Biochemist: The target is a Rieske domain-containing protein from Alphaproteobacteria.

Target sequence: MSDAWKSYRGAPAEGAILCDAHDIGEGSLKSIKFGPADFPILIVRSAGTLAAYVNACPHQYLPLDHRGDNVLSADGTVLRCTNHSAGFRVQDGIGVEGLGLNCALDAIPIVVDDDGQIRVHGASAH

Starting nanobody, numbered sequentially: QVQLQESGGGLVQAGGSLRLSCAASGSLFSEDIVGWYRQAPGKQREFVAISWGSFGNEAGSVKGRFTISRDNAKNTVYLQMNSLEPEDTAVYYCNVHKDDDEYWGQGTQVTVSA

This is the structural model for those sequences.
Amino acid sequence: MSDAWKSYRGAPAEGAILCDAHDIGEGSLKSIKFGPADFPILIVRSAGTLAAYVNACPHQYLPLDHRGDNVLSADGTVLRCTNHSAGFRVQDGIGVEGLGLNCALDAIPIVVDDDGQIRVHGASAH
Amino acid sequence: QVQLQESGGGLVQAGGSLRLSCAASGSLFSEDIVGWYRQAPGKQREFVAISWGSFGNEAGSVKGRFTISRDNAKNTVYLQMNSLEPEDTAVYYCNVHKDDDEYWGQGTQVTVSA
């Protein structure tokens, strides 16, 4: 997995707790502004995937949900930018529609810990 | 309504530095999204830098050379431009997103001579 998410100013530390995994149901997403930096994170559970991305659409790096909440496609397979005609595959953030082609979201590696918390991956709590 | 006015542009030799300023007519809060864009003759406007809170990023072509910053007490956004190259020649625009509203400045010309 790429380390590009670490290159952003304000990126969360490895091991940081992002949210309770229970708060994200199948076919839904959660937009988080993490920590004092208000670091923009998008967490999605859909189609057998639980994934987190830097919530910054390539090209202008605005949050995908900046202009509205209609980010997840009806079939749960694509994350769409509300600012641009760009869509990214839920499973890996690879651009698959419009201006997202030849681009990708920056994935944040995550695990669910023994307490059911979504945590930035890198250091095992155990 | 917020009005934005850029300043600090001009003619500079390659390798030189400039600092652009963008004065906002209203208050800037940490959650407001601030950015810089540029447009060279015959090209589309392109992203240069963005910031809110402590989050920020710069375009790959300027990363390490350009830095966005701001002083919310002065309602001013800055772009520090170092190691300027002729390819940086463009009109530079300040941009602010406040809630659902987007504001643009008039632009300031930066010309980098060989």
């Amino acid at each position: 997995m790429s380390d590009a998410w670490k290159s952003y100013r304000g990126a969360p530390a490895e091991g940081a707790i992002l949210c309770d995994a229970h708060d994200i149901g199948e076919g839904s997403l959660k937009s988080i502004k993490f920590g004092p930096a208000d670091f923009p994170i998008l967490i999605v559970r859909s189609a057998g995937t639980l994934a987190a991305y830097v919530n910054a659409c390539p090209h202008q790096y605005l949050p995908l949900d900046h202009r509205g909440d209609n980010v997840l496609s009806a079939d749960g397979t694509v994350l769409r930018c509300t600012n641009h005609s760009a869509g990214f595959r839920v499973q890996d953030g690879i651009g698959v529609e419009g201006l997202g082609l030849n681009c990708a979201l920056d994935a944040i590696p995550i695990v669910v810990d023994d307490d059911g918390q979504i945590r930035v991956h890198g250091a095992s709590a155990h | 309504q917020v009005q934005l006015q850029e300043s600090g542009g001009g003619l500079v030799q390659a390798g030189g530095s400039l600092r652009l300023s963008c004065a906002a007519s209203g208050s800037l809060f940490s959650e407001d999204i601030v950015g810089w864009y540029r447009q060279a003759p015959g090209k589309q406007r392109e992203f240069v830098a963005i910031s809110w809170g402590s989050f920020g990023n710069e375009a790959g072509s300027v990363k390490g050379r350009f830095t966005i910053s701001r002083d919310n007490a002065k309602n001013t956004v800055y772009l520090q431009m170092n190691s300027l190259e002729p390819e940086d020649t463009a009109v530079y625009y300040c941009n602010v997103h406040k809630d659902d509203d987007e504001y643009w400045g008039q632009g300031t010309q930066v010309t980098v001579s060989a």

Structural biologist: Every structure and every effect on binding here comes from computation rather than experiment.

Biochemist: The first round makes Trp52Arg and Gly53Lys in the nanobody's CDR2. Trp52 packs against target Pro40 and Pro63, while Gly53 has no steady contact. How would you characterise predicted binding?

Structural biologist: Greatly improved, so this becomes the running best. Both new residues form salt bridges with target Asp38, and Lys53 packs against it and Ala37. Pairing with that exposed acid probably outweighs losing the proline contacts and putting Arg52 near the target's positive Lys33.

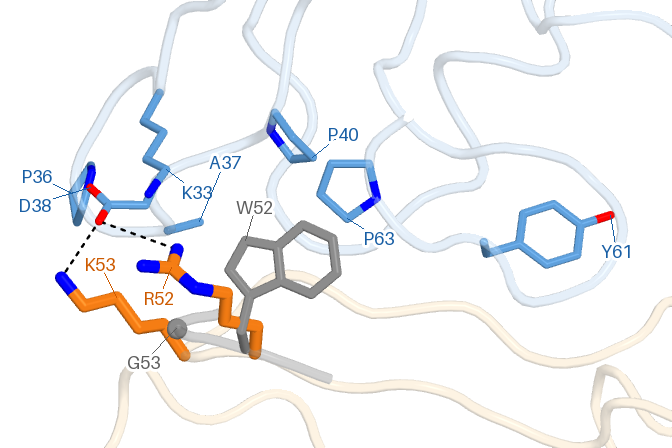
Trp52Arg and Gly53Lys near target Lys33, Asp38 and Pro40, with old side chains gray, new ones orange and target residues blue. Here and below, any dashes link polar atoms that lie close in one sampled model; only those that persist from model to model count as bonds in the text.

Biochemist: Next come Arg52Trp and Ser54Arg. Arg52 pairs with target Asp38, and Ser54 only grazes target Arg9, Gly10, Pro36 and Ala37. Is predicted binding up, down or flat?

Structural biologist: Flat, so the running best stands. Trp52 regains both prolines, and Arg54 lies against target Pro36 and Ala37. With Lys53 still present, this packing may make up for the lost salt bridge.

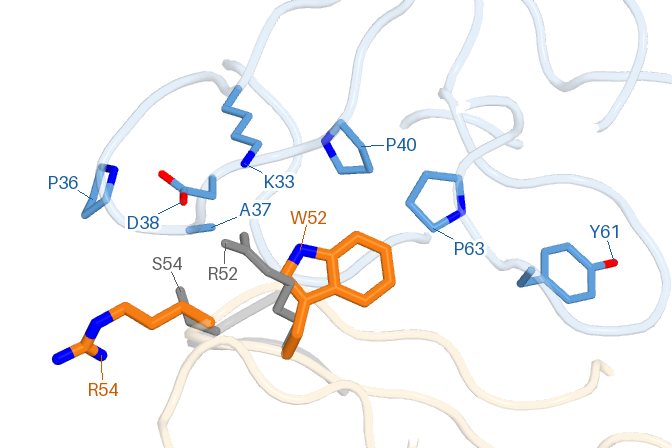
Arg52Trp and Ser54Arg with target Pro36, Ala37, Asp38, Pro40 and Pro63.

Biochemist: Does Ser54Trp, at that same lightly touching serine, preserve predicted binding?

Structural biologist: No, it's sharply reduced, and no reliable binding position emerges. A rigid, bulky ring may be hard to accommodate here, but there are no dependable contacts to check.

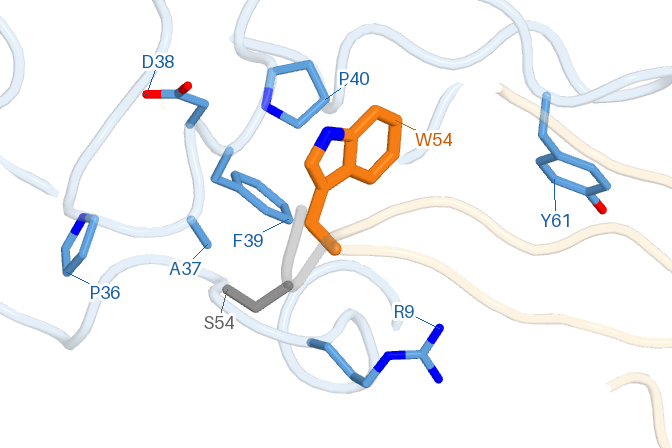
Ser54Trp with target Arg9, Pro36 and Ala37.

Biochemist: What is expected of Ser54His with Phe55Ile? The serine makes little contact, while Phe55 rests against target Tyr8, Phe39 and Pro40.

Structural biologist: Severely impaired binding, with the nanobody's placement uncertain. Isoleucine may cover that aromatic patch poorly, though histidine could also be responsible.

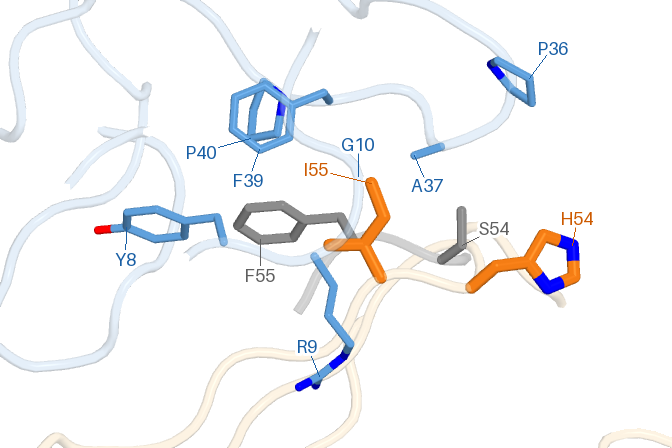
Ser54His and Phe55Ile, laid onto the earlier pose, with target Tyr8, Ala37, Phe39 and Pro40.

Biochemist: Now Ser54Asp joins Gly56Leu. Beside the serine's glancing contacts, Gly56 makes a backbone-to-backbone hydrogen bond with target Arg9. Which way does the prediction go?

Structural biologist: Far down, again without a trustworthy complex. Leucine might disturb the backbone pairing, or aspartate might sit badly near the acidic Asp38 loop. The two can't be separated.

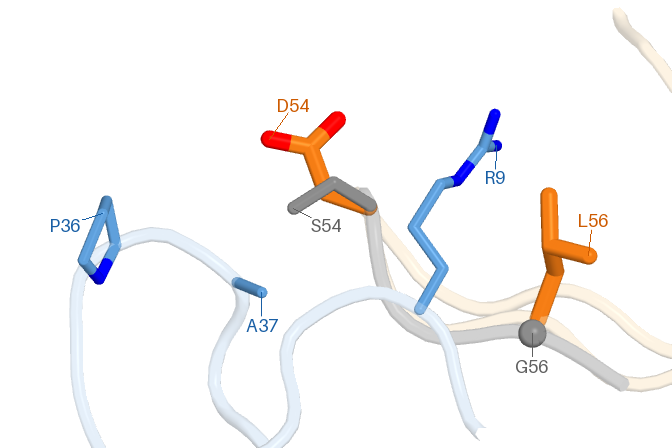
Ser54Asp and Gly56Leu with target Arg9, Pro36 and Ala37.

Biochemist: Arg52Asn replaces one partner of target Asp38. Does predicted binding hold?

Structural biologist: No, it falls steeply, and the model can't settle on an arrangement. Short, neutral asparagine presumably offers neither arginine's salt bridge nor tryptophan's broad packing.

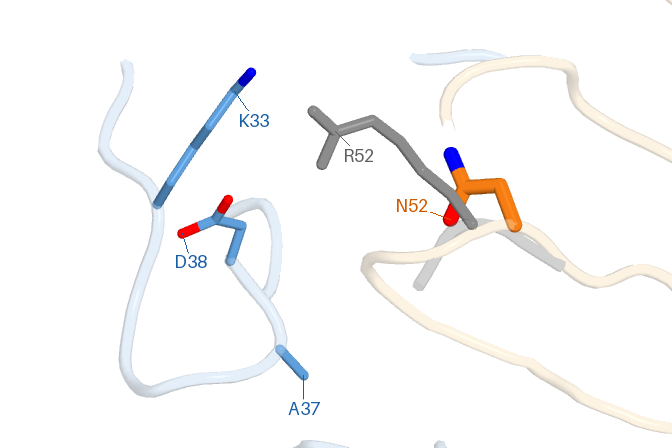
Arg52Asn with target Lys33, Ala37 and Asp38.

Biochemist: How would you describe the predicted effect of Phe55Val, at the ring touching target Tyr8, Phe39 and Pro40?

Structural biologist: Badly impaired binding, with no convincing placement. This mutation comes alone, so it isolates position 55. Valine is hydrophobic too, which suggests the patch needs phenylalanine's reach and flat face.

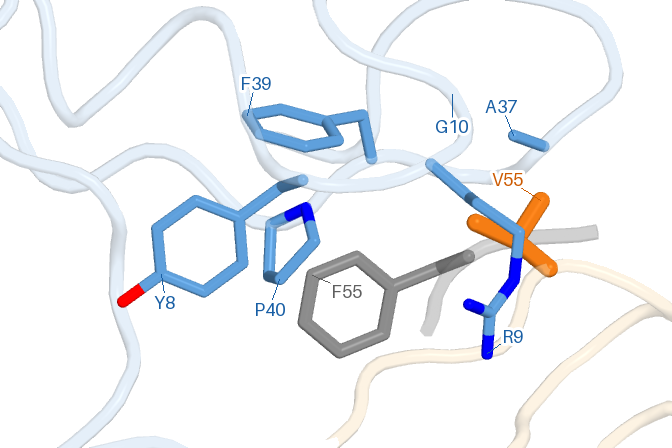
Phe55Val, laid onto the earlier pose, with target Tyr8, Phe39 and Pro40.

Biochemist: Ser54Gly removes the side chain that brushes target Pro36 and Ala37. Up, down or flat in the model?

Structural biologist: Up, and it becomes the running best. Gly54 makes a backbone-to-backbone hydrogen bond with target Ala37. Glycine's flexibility probably lets the loop turn to form it.

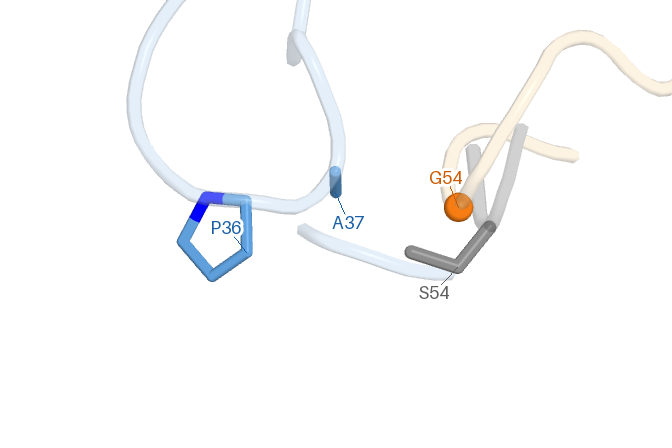
Ser54Gly with target Pro36 and Ala37.

Biochemist: The next round combines Asn57Leu in CDR2 with Asp100Gly in CDR3. Asn57 touches target Tyr8, and Asp100 has a backbone hydrogen bond to target Arg67. Is predicted binding preserved?

Structural biologist: Preserved and improved, so both mutations join the running best. Leu57 contacts target Tyr8 and Tyr61, a natural setting for a hydrophobic side chain. Gly100 hardly meets Arg67, but nanobody Glu102 gains a salt bridge to it, and His97 packs and hydrogen-bonds with target His66. Hydrogen bonds from nanobody Lys63 to target Ser7 and from Asp99 to His66 disappear. Either mutation could account for the gain.

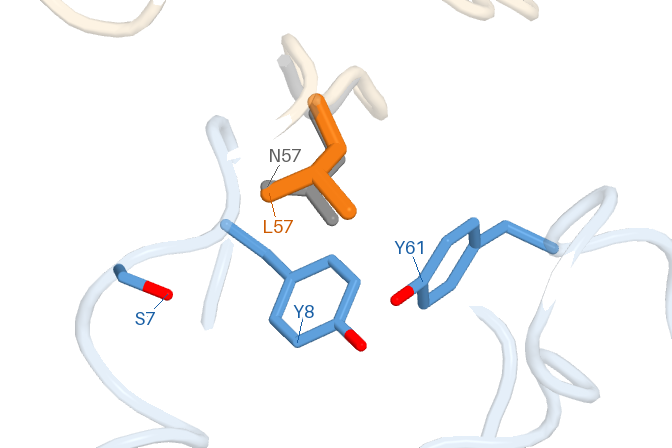
Asn57Leu with target Ser7, Tyr8 and Tyr61.

Biochemist: Lys53Gly and Gly54Ser restore two starting residues. Lys53 pairs with target Asp38, and Gly54 bonds to the Ala37 backbone. What's the predicted outcome?

Structural biologist: Heavily impaired binding. Gly53 makes no lasting contact, and Ser54 merely packs against Ala37. Arg52 also trades its salt bridge for a hydrogen bond to Asp38's backbone. Losing both charge pairs and the Ala37 bond is the likely cost.

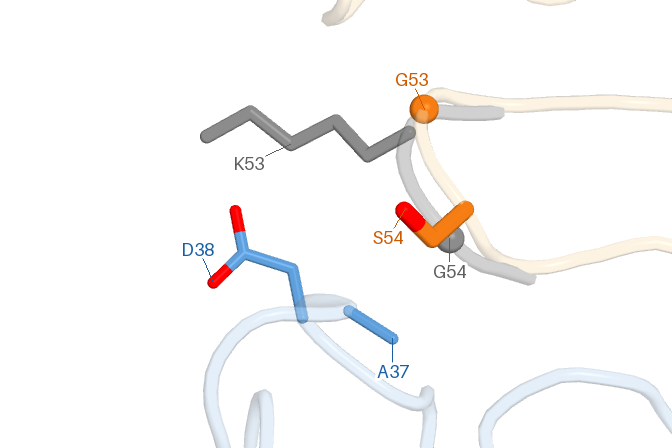
Lys53Gly and Gly54Ser with target Ala37 and Asp38.

Biochemist: Take Lys53Asp with Gly56Thr, changing the residues that hold target Asp38 and the Arg9 backbone. Does predicted binding rise, fall or stay level?

Structural biologist: It falls a long way. Asp53 pairs with target Lys33, and Thr56 hydrogen-bonds to Arg9, but the backbone-to-backbone bond goes. Arg52 leaves Asp38 for target Pro40 and the backbones of Asn55 and Tyr61. The new contacts apparently don't repay the old ones.

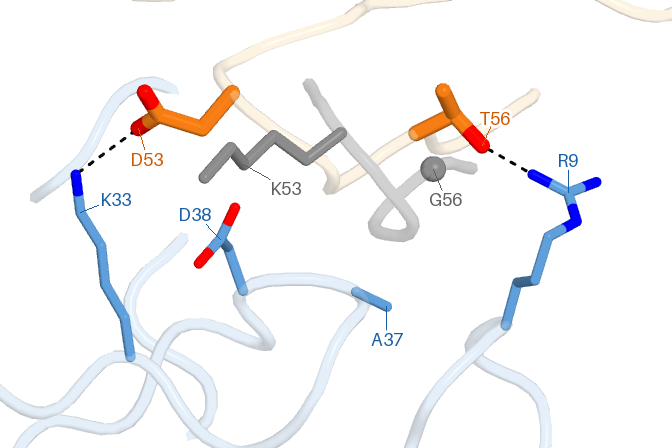
Lys53Asp and Gly56Thr with target Arg9, Lys33 and Asp38.

Biochemist: Arg52 pairs with target Asp38 but also lies against the like-charged Lys33. Does Arg52Glu maintain predicted binding?

Structural biologist: No, it's reduced. Glu52 forms a salt bridge with Lys33 and gives up the one with Asp38, which seems to be the more valuable partner.

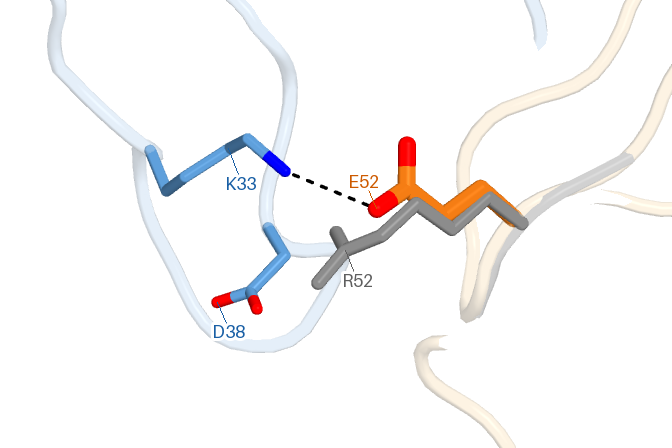
Arg52Glu with target Lys33 and Asp38.

Biochemist: And how would you characterise Arg52Thr, which puts a neutral residue in place of that arginine between target Lys33 and Asp38?

Structural biologist: Predicted binding is impaired. Thr52 only skims target Ala37 and is probably too short to replace arginine's contacts. In CDR3, Glu102 loses its salt bridge to target Arg67, while the Gly100 backbone gains a hydrogen bond there.

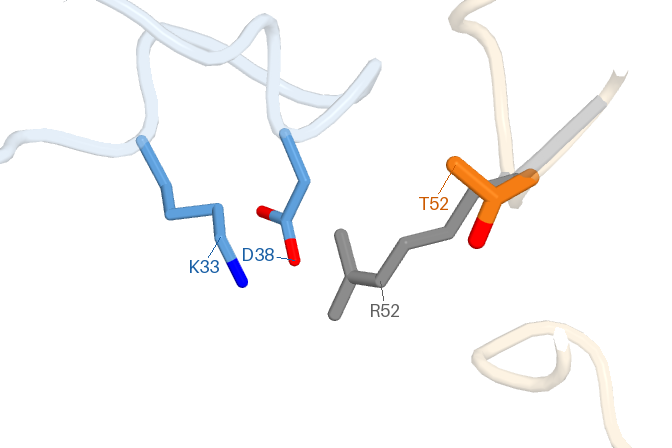
Arg52Thr with target Lys33 and Asp38.

Biochemist: Now Lys53Asp alone, replacing the lysine that packs and pairs with target Asp38. Is the prediction up, down or flat?

Structural biologist: Steeply down. Asp53 reaches target Lys33 but sits against the like-charged Asp38, and Arg52 loses its own Asp38 salt bridge. This reversal is damaging even without Gly56Thr, probably because it replaces two attractions to Asp38 with a repulsion.

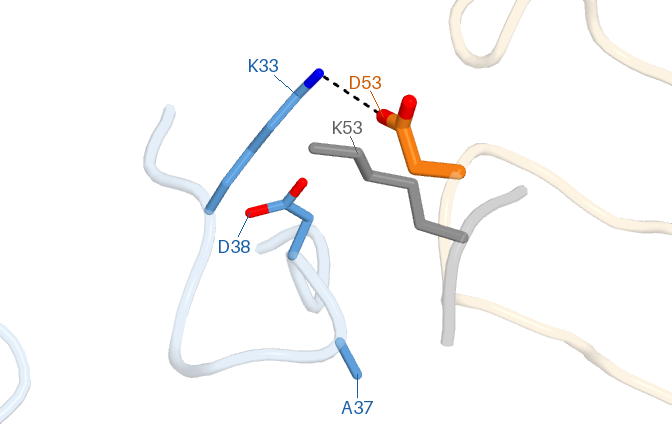
Lys53Asp with target Lys33, Ala37 and Asp38.

Biochemist: Arg52Glu with Lys53Arg changes both partners of target Asp38. Is binding expected to be retained?

Structural biologist: No, it's greatly reduced. Glu52 pairs with target Lys33 and Arg53 with Asp38, while Glu102 loses its salt bridge to Arg67. The drop exceeds that of Arg52Glu alone, so arginine seems a poorer choice than lysine in this setting. The local contacts don't explain why.

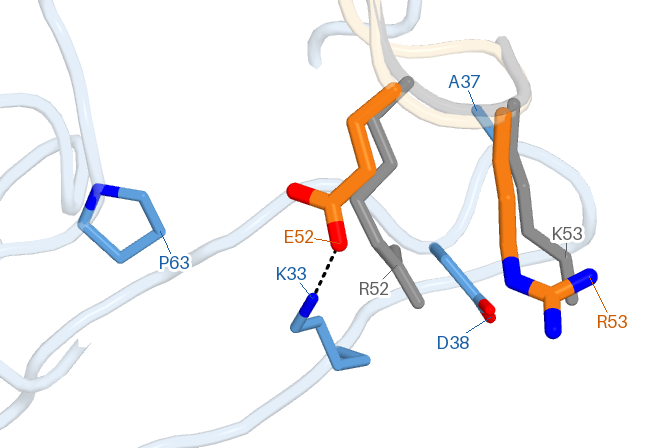
Arg52Glu and Lys53Arg with target Lys33 and Asp38.

Biochemist: What is predicted for Gly54Ala with Glu102Leu? Gly54 bonds to the target's Ala37 backbone, and Glu102 pairs with target Arg67.

Structural biologist: Strongly impaired binding. Ala54 touches Ala37 without the hydrogen bond, and Leu102 scarcely reaches Arg67. Framework Tyr37 gains a hydrogen bond to the target's Gln60 backbone, but that appears insufficient. Either lost interaction could drive the fall.

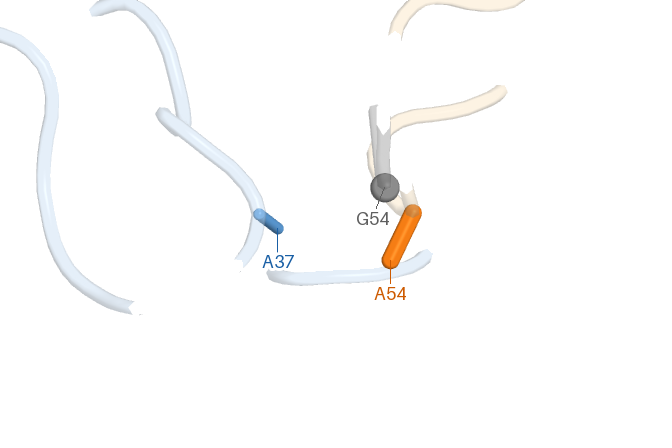
Gly54Ala with target Ala37.

Biochemist: Which design comes out best overall?

Structural biologist: The one from round nine, carrying Trp52Arg, Gly53Lys, Ser54Gly, Asn57Leu and Asp100Gly. Its interface is confidently modelled, and its predicted binding is far better than the starting nanobody's.

Final sequence: QVQLQESGGGLVQAGGSLRLSCAASGSLFSEDIVGWYRQAPGKQREFVAISRKGFGLEAGSVKGRFTISRDNAKNTVYLQMNSLEPEDTAVYYCNVHKDGDEYWGQGTQVTVSA

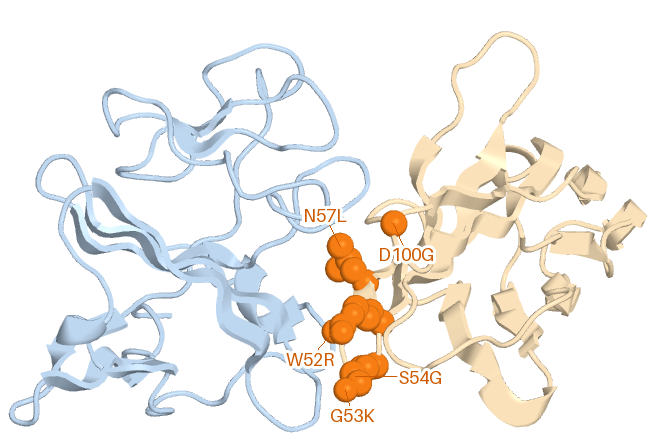
The final complex, with the target pale blue, the nanobody pale orange and side chains that differ from the start as orange spheres.

Biochemist: So what does this target want from a binder?

Structural biologist: The predictions favor a CDR2 that presents positive charge to target Asp38, with lysine at 53 and arginine at 52, although Trp52 does about as well when accompanied by Arg54. They favor glycines at 54 and 56, whose backbones pair with target Ala37 and Arg9, and phenylalanine at 55 against Tyr8, Phe39 and Pro40. Leucine at 57 suits target Tyr8 and Tyr61, though it is only tested together with Gly100.

Around that loop, nanobody Ile33, Tyr37, Phe47 and Ile50 cover target Gln60, Tyr61 and Leu62, His97 meets Leu62 and His66, and Glu58 and Glu102 pair with Arg9 and Arg67. These are modelled contacts, none tested individually.

The predictions disfavor acids at 52 or 53, even when they pair with target Lys33, as well as short polar residues at 52, tryptophan at 54 and small branched replacements for Phe55.